The target was a BrnT family toxin from Sphaerochaeta.

Target sequence: MYTWDPEKSKKNKKKHGFSFEDIADVFDDPNLLDWADWEHSTLEETRYQCIGRHGIYLVIMIAYTDRNGVIRIISAREASPREKKAYYEYEEKRR

Starting binder, a 93-residue minibinder: QSLDEIADALANLFIAANADENKIRKVFVYMKIYFPEKFAERELEEEKKKQELSPEEERRLRRRLKMKYRREMKKLIQELFERTMAKIEEKLQ

Here is the predicted structure of the unmutated complex.
């Protein structure tokens, strides 16, 4: 179950070429690499980041929170070269 | 009762360390982040002893367990924080 700010999703599509709806399937990637962001987390809300594939060619970085099993997408962009490298190394180790 | 004992011990520790509330909050944020990962890995290793998992099945189970423990620990850590802060106030008052 996913939620997001509809206006942020619309802006994301204009800026990056995909809405949050377009790339929500990233969370279904069996090789999804995710971690908590301690620096930007508070006691009230933990912030997470993940890297995963959308289709064959895109590797997407998503910032999100989890509220009782409901994932709230905060932002999404194409992963940087450094982030892609981390994802590919993880993927190779688990083939 | 076990939670109350842990909160009491943490209160004493924070008082001895002269920790302000911001530092205490960051410690609790760390616990909220750290424990789900540890519990998820522990349960994953126990499941692997019971059955063989493909690499893809293992990754899916790991992710499912991480999300489960993240949700479960959120409430527990919040309650522990509230009890700890209440005990600090009581002990310093």
């Amino acid at each position: 179950m996913y939620t997001w700010d509809p206006e942020k999703s619309k802006k994301n599509k204009k800026k990056h070429g995909f809405s949050f709806e377009d790339i929500a399937d990233v969370f279904d990637d069996p090789n999804l690499l995710d971690w908590a962001d301690w620096e930007h987390s508070t006691l009230e809300e933990t912030r997470y980041q993940c890297i995963g594939r959308h289709g064959i060619y895109l590797v997407i970085m998503i910032a999100y929170t989890d509220r009782n099993g409901v994932i709230r997408i905060i932002s999404a962009r194409e992963a940087s070269p450094r982030e892609k490298k981390a994802y590919y190394e993880y993927e190779e180790k688990r083939r | 009762q076990s939670l109350d004992e842990i909160a009491d011990a943490l209160a004493n520790l924070f008082i001895a360390a002269n920790a302000d509330e911001n530092k205490i909050r960051k410690v609790f944020v760390y616990m909220k982040i750290y424990f789900p990962e540890k519990f998820a890995e522990r349960e994953l290793e126990e499941e692997k002893k019971k059955q063989e998992l493909s690499p893809e099945e293992e990754r899916r189970l790991r992710r499912r367990l991480k999300m489960k423990y993240r949700r479960e620990m959120k409430k527990l850590i919040q309650e522990l924080f509230e009890r700890t802060m209440a005990k600090i106030e009581e002990k310093l008052q």

Every structure and outcome below was computed, and none was confirmed by experiment.

## Step 1: Arg63Met

Under Arg63Met, the predicted interface became weaker. In the binder's third helix, Arg63 had hydrogen-bonded to the backbone of target Phe27 and packed against Phe27 and Leu32. Methionine lay against target Leu32 and Asp34, but its side chain has no hydrogen-bond donor, and losing the hold on Phe27 probably contributed. The starting design remained the template for further replacements.

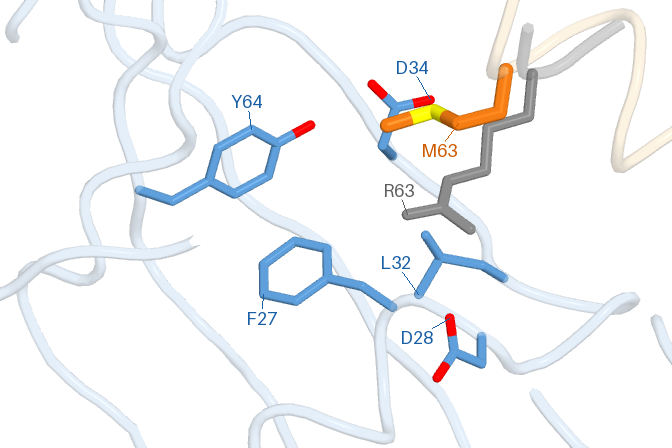
Arg63Met near target Phe27, Leu32 and Asp34, with the old side chain in gray, the new one in orange and target residues in blue. Only one of the repeated predictions is pictured each time, with dashes for its possible hydrogen bonds; the discussion ignores those that don't recur across predictions.

## Step 2: Arg25Tyr

The Arg25Tyr variant was predicted to bind less tightly than the template. Arg25, in the binder's second helix, had formed a salt bridge with Glu44 in a target loop. Neutral tyrosine cannot supply that charge, although the variant's placement was too uncertain to confirm this explanation. Arg25 stayed.

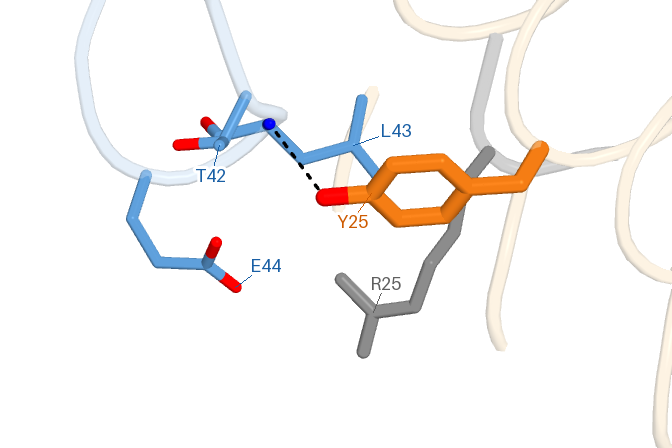
Arg25Tyr beside target Thr42, Leu43 and Glu44.

## Step 3: Arg25Lys and Lys32Trp

Together, Arg25Lys and Lys32Trp greatly hindered predicted binding. In the template, binder Arg25 paired with target Glu44, while Lys32, on the same helix, hydrogen-bonded to target Thr46 and the backbone of Thr42 and Leu43. Lysine kept the charge at 25, whereas tryptophan put a bulky ring at 32. Neither new residue could be placed reliably, and their effects could not be separated. Both were dropped.

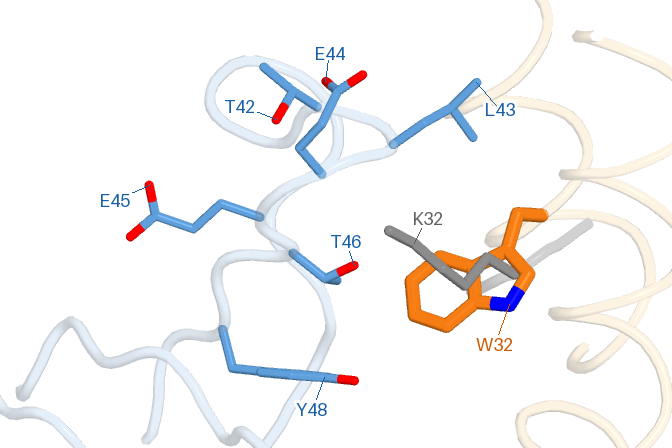
Lys32Trp by target Thr42, Leu43, Thr46 and Tyr48.

## Step 4: Arg63Glu

With Arg63Glu, modelled binding dropped. The binder lost its Arg63 contacts with target Phe27 and Leu32, and the new carboxylate sat near target Asp34, where like charges probably repelled. Binder Arg59 also lost hydrogen bonds to target Asn31 and Arg94. The template was unchanged.

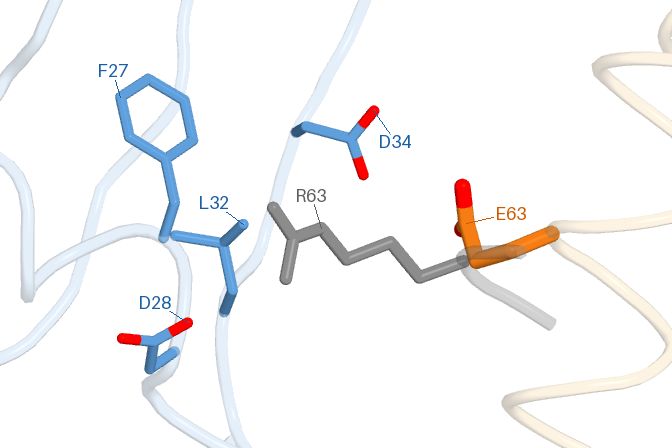
Arg63Glu near target Phe27, Leu32 and Asp34.

## Step 5: Lys26Arg

Lys26Arg brought a gain in predicted affinity. Lys26, in the binder's second helix, had simply rested against target Trp38. Arginine kept that packing and added hydrogen bonds to the backbone of Trp38 and Ser41. Its flat guanidinium group offers several donors, which plausibly suited this loop's carbonyls. The variant became the template.

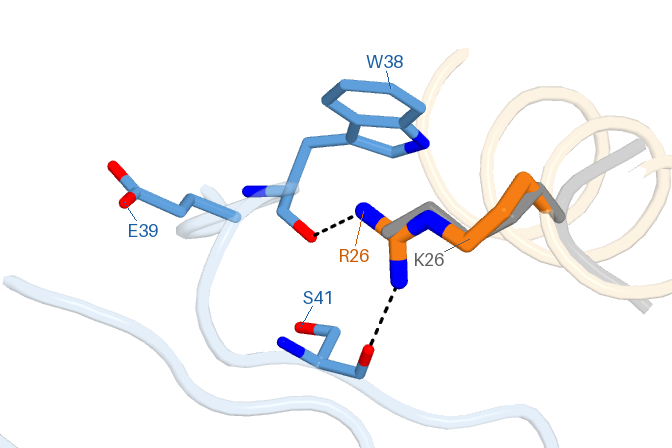
Lys26Arg beside target Trp38, Glu39 and Ser41.

## Step 6: Phe81Tyr

Phe81Tyr strengthened the computed interface and was carried forward. Both rings packed against target Leu43 from the binder's third helix, and the added hydroxyl found no hydrogen-bond partner on the target. Binder Lys32 meanwhile traded hydrogen bonds for packing, and binder Arg70 gained a hydrogen bond to target Tyr64. The contacts at 81 alone did not explain the gain.

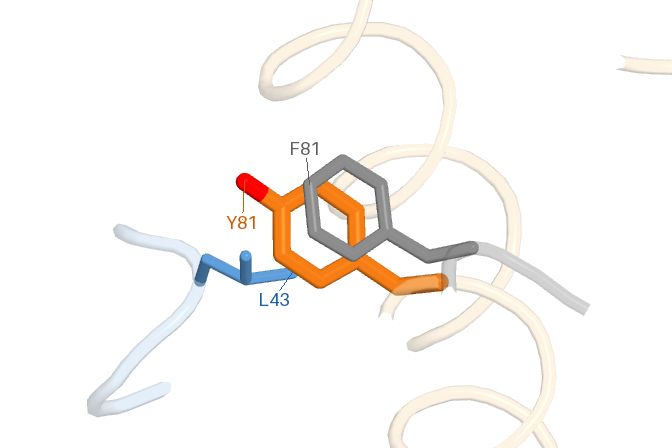
Phe81Tyr against target Leu43.

## Step 7: Lys66Pro and Lys75Glu

The variant carrying Lys66Pro and Lys75Glu was predicted to bind far less tightly. Binder Lys66 had held target Asp34, on a strand, through a salt bridge and a backbone hydrogen bond. Proline made neither and tends to distort helices. Binder position 75 had no lasting target contact before or after, so proline was the likelier cause, though this step did not isolate it. The pair was discarded.

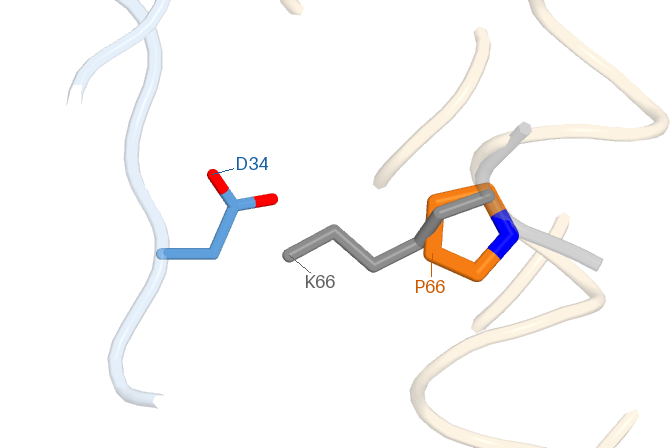
Lys66Pro opposite target Asp34.

## Step 8: Arg59Glu and Gln78Met

Arg59Glu with Gln78Met hindered modelled binding and was not kept. In the binder's third helix, Glu59 retained arginine's packing on target Arg94 and added a hydrogen bond to Tyr90. Met78 packed against target Leu43, which glutamine had only grazed. Binder Lys74 lost its hydrogen bond to the backbone of target Asp66, but the contacts offered no clear explanation: promising local additions did not ensure a better design.

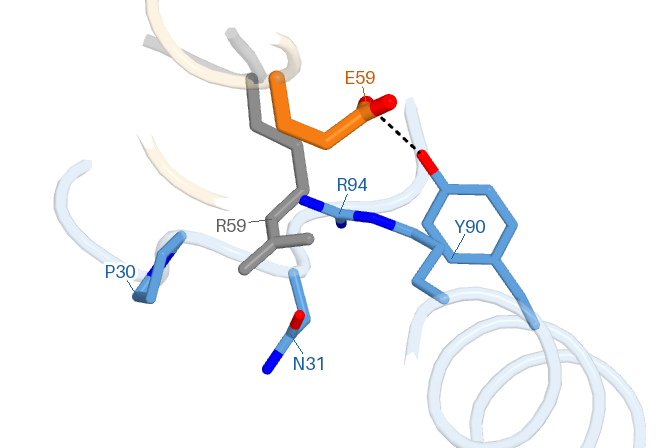
Arg59Glu among target Pro30, Asn31, Tyr90 and Arg94.

## Step 9: Arg59His and Arg63Met

With Arg59His and Arg63Met, predicted binding rose, and both entered the template. Binder Arg59 had packed only against target Arg94. Histidine instead settled against target Asp28, Asp29, Pro30 and Leu32, hydrogen-bonding to the backbone of Phe27 and Asp29. Binder Met63 gave up arginine's bond to Phe27 and only brushed Leu32.

Arg63Met alone had been unfavorable on the earlier template. Histidine may have compensated by taking over the Phe27 bond, but it was not tested separately.

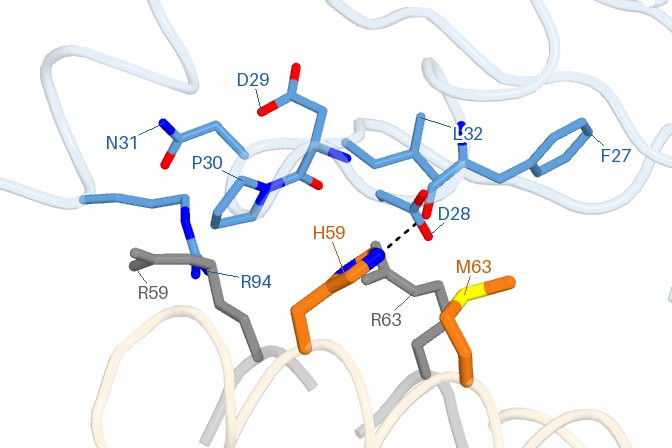
Arg59His and Arg63Met by target Phe27, Asp28, Asp29, Pro30 and Leu32.

## Step 10: Lys32Tyr

Lys32Tyr caused a large loss in predicted affinity. Binder Lys32 had hydrogen-bonded to the backbone of target Leu43 and packed against Leu43 and Thr46. Tyrosine kept only the Leu43 packing, and nearby binder Val29 lost contact with target Trp38. Together with the tryptophan-containing variant of step 3, this suggested that a large ring fitted poorly here. Lysine stayed.

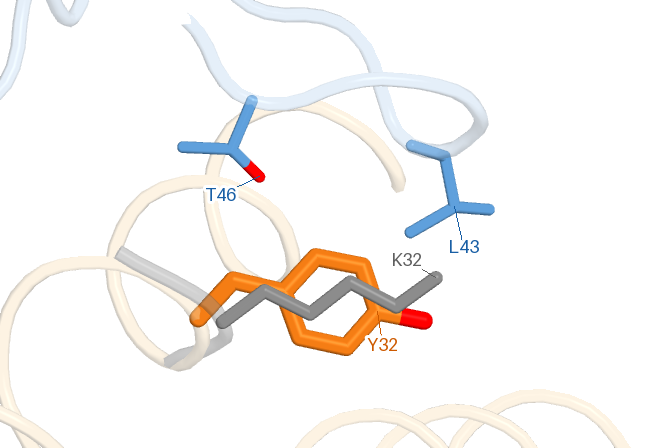
Lys32Tyr beside target Leu43 and Thr46.

## Step 11: Arg26Ser and Lys74Arg

Under Arg26Ser and Lys74Arg, the modelled interface became much weaker. Binder Ser26 kept none of arginine's contacts with target Trp38 and Ser41, presumably being too short, and binder Val29 lost its packing on both. In the binder's third helix, Arg74 hydrogen-bonded to target Asn68, whereas lysine had reached the Asp66 backbone. Step 5 pointed to position 26 as the likelier cause, without proving it. Neither replacement was kept.

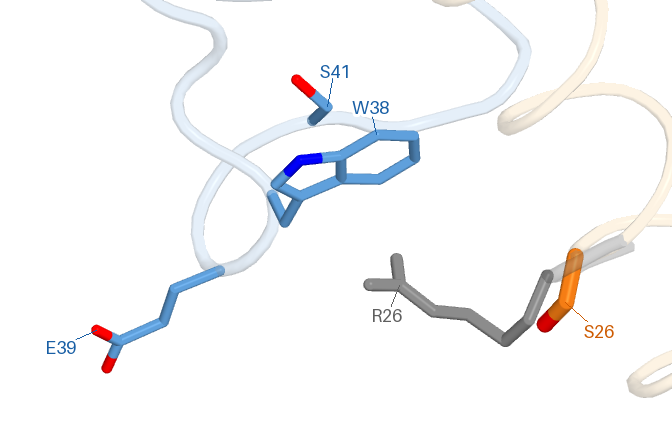
Arg26Ser near target Trp38, Glu39 and Ser41.

## Step 12: Met67Phe

The Met67Phe variant was computed to bind less tightly and was set aside. Met67, in the binder's third helix, had packed against target Gly69 and Ile71. Phenylalanine kept Ile71 but exchanged Gly69 for Asp66. A flexible chain may have fitted this surface better than a rigid ring next to an acidic residue.

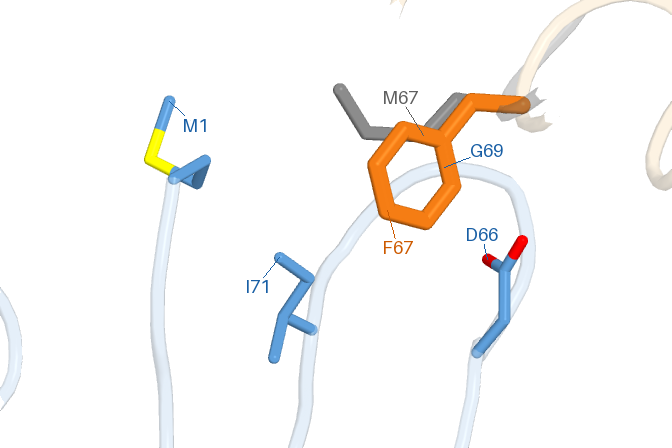
Met67Phe among target Asp66, Gly69 and Ile71.

## Step 13: Pro55Leu

Pro55Leu helped predicted binding and joined the template. Near the start of the binder's third helix, proline had only grazed target Pro30, and leucine lightly touched Pro30 and Arg94. Binder Met63 and Arg71 gained packing on target Leu32 and Asn68, respectively. With so little direct contact, the benefit may have come from a subtle repositioning of the helix.

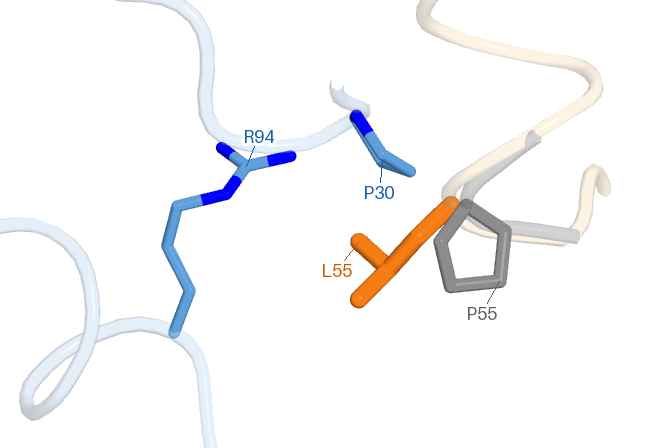
Pro55Leu near target Pro30 and Arg94.

## Step 14: Lys32Ile and Arg71Lys

With Lys32Ile and Arg71Lys, modelled binding held about steady. Binder Ile32 lost lysine's contacts with target Leu43 but still packed against Thr46. Binder Lys71 kept arginine's packing on target Asn68 and added Gly69. New hydrogen bonds from binder Lys74 and Gln78 to the target backbone at Glu44 and Leu43 may have offset the losses. Position 32 thus seemed to tolerate an aliphatic chain, but the template stayed as it was.

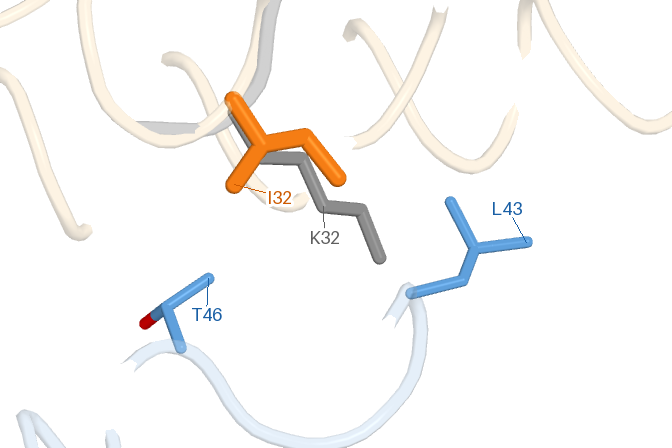
Lys32Ile beside target Leu43 and Thr46.

## Step 15: Gln1Met and Arg71Lys

Gln1Met with Arg71Lys gave essentially no change in predicted affinity. The binder's first residue had no stable target contact in either form, and lysine at 71 packed against target Asn68 as arginine had. The contacts were much the same, and neither replacement was adopted.

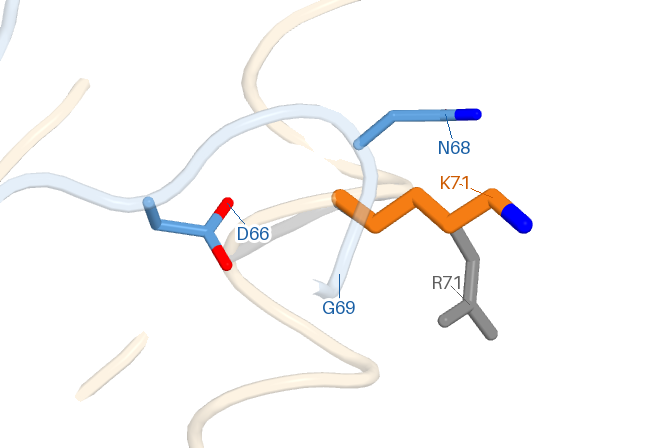
Arg71Lys near target Asp66, Asn68 and Gly69.

## Step 16: Tyr30Gly and Pro36Glu

Under Tyr30Gly and Pro36Glu, both in the binder's second helix, the predicted interface became stronger. Glycine gave up most of tyrosine's packing on target Trp38. Glu36 hydrogen-bonded to and packed against target Tyr48, where proline had made no lasting contact. Binder Lys32 also regained hydrogen bonds to target Thr42 and Thr46.

A carboxylate suits a tyrosine hydroxyl, and removing proline may have eased the helix, but neither replacement was tested alone. Both were carried forward.

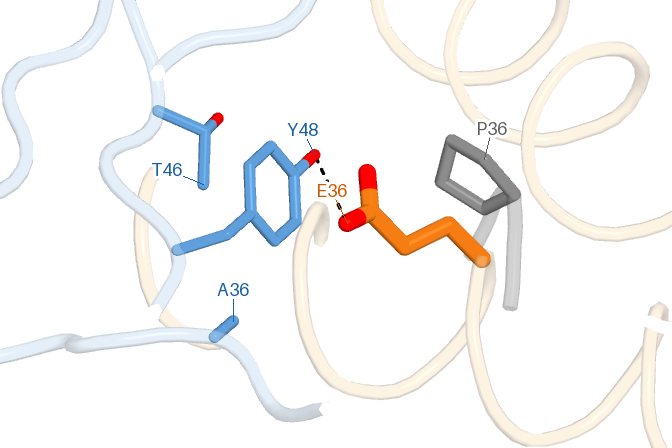
Pro36Glu by target Ala36, Thr46 and Tyr48.

## Step 17: Lys75Glu

The Lys75Glu variant was predicted to bind about as tightly as the template, which was retained. Neither side chain at this position in the binder's third helix engaged the target consistently. The tolerated charge reversal supported Lys66Pro as the cause of the loss in step 7, although the template had since changed.

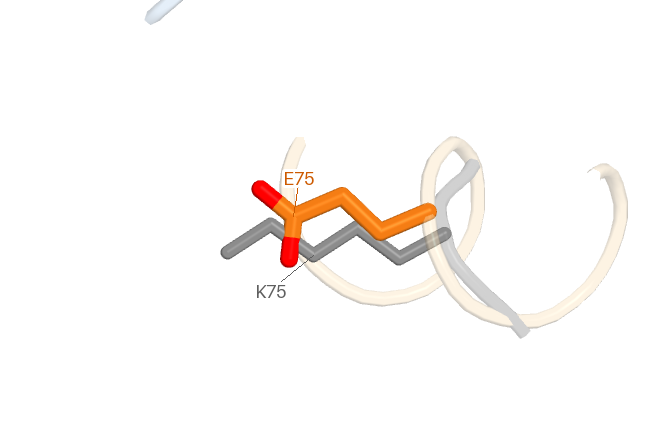
Lys75Glu, with no target residue close enough to be drawn.

## Step 18: Glu58Ile and Tyr81Arg

Glu58Ile with Tyr81Arg hindered computed binding. Isoleucine removed the salt bridge between binder Glu58 and target Arg94. Binder Arg81 still packed against target Leu43, as tyrosine had, but binder Arg25 lost its contacts with Leu43 and Glu44. Either broken salt bridge could have contributed, and both replacements were dropped.

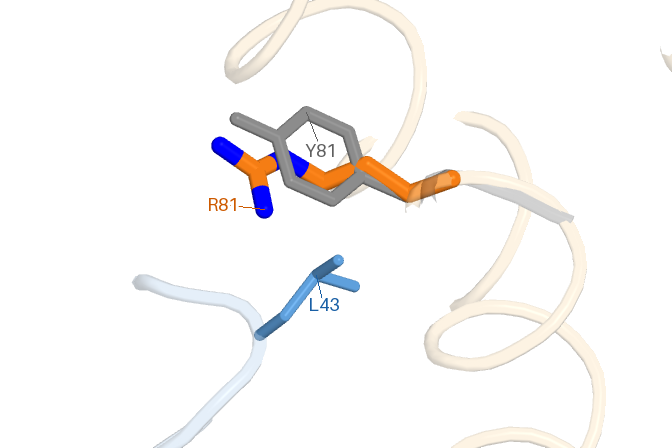
Tyr81Arg against target Leu43.

## Step 19: Arg71Lys

With Arg71Lys alone, predicted binding held roughly steady, and the template was kept. Lysine lost the packing that binder Arg71 had made on target Asn68, suggesting that this contact mattered little. That agreed with steps 14 and 15.

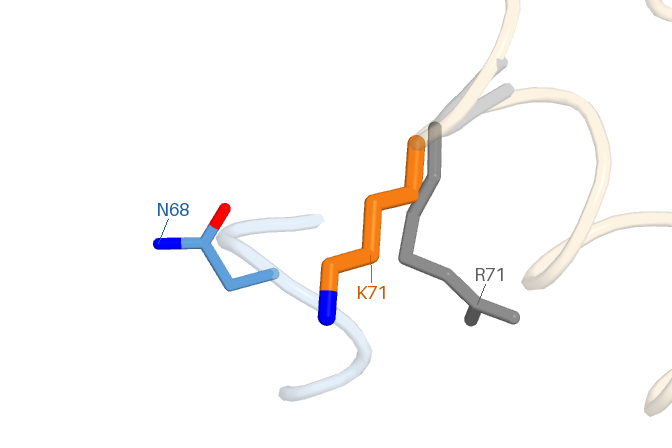
Arg71Lys near target Asn68.

## What the predictions favored

The best design was the template from step 16, carrying Lys26Arg, Tyr30Gly, Pro36Glu, Pro55Leu, Arg59His, Arg63Met and Phe81Tyr. Its interface was modelled with confidence, and its predicted binding was far better than that of the starting design.

Final binder: QSLDEIADALANLFIAANADENKIRRVFVGMKIYFEEKFAERELEEEKKKQELSLEEEHRLRMRLKMKYRREMKKLIQELYERTMAKIEEKLQ

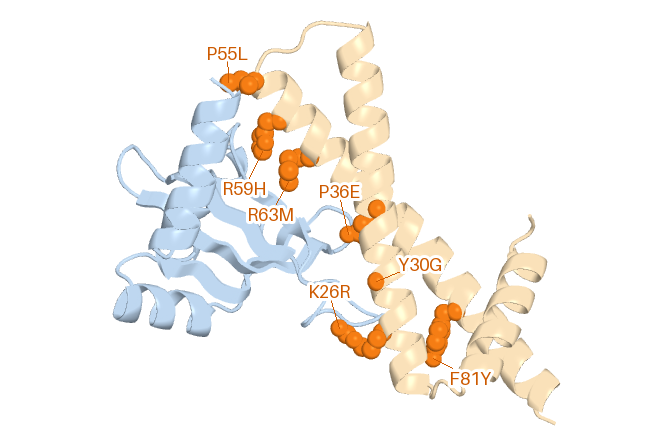
The final complex, with the target in pale blue, the binder in pale orange and side chains that differ from the start as orange spheres.

On the binder's second helix, the predictions favored long, basic side chains facing the target loop from Trp38 to Thr46: Arg26 for backbone hydrogen bonds and Arg25 for a salt bridge to Glu44. Binder Val29 and Ile33 supplied compact nonpolar packing around target Trp38. Binder position 32 accepted lysine or isoleucine, and Glu36, introduced alongside Gly30, offered an acceptor to target Tyr48.

On the third helix, the favored design placed His59, paired with Met63, against the target stretch from Phe27 to Leu32. Binder Lys66 and Arg70 met the negative charge of target Asp34, with Arg70 also reaching Asp66, Tyr48 and Tyr64, while binder Glu58 paired with target Arg94. Flexible Met67 suited target Ile71, Tyr81 suited target Leu43, and leucine was preferred to proline at binder position 55. Binder positions 1, 71 and 75 tolerated the replacements tried.

The predictions argued against aromatic rings at binder positions 25, 32 and 67, and against an acid at 63 beside target Asp34. With less certainty, because they came in pairs, they also disfavored a short side chain at 26 and a proline at 66.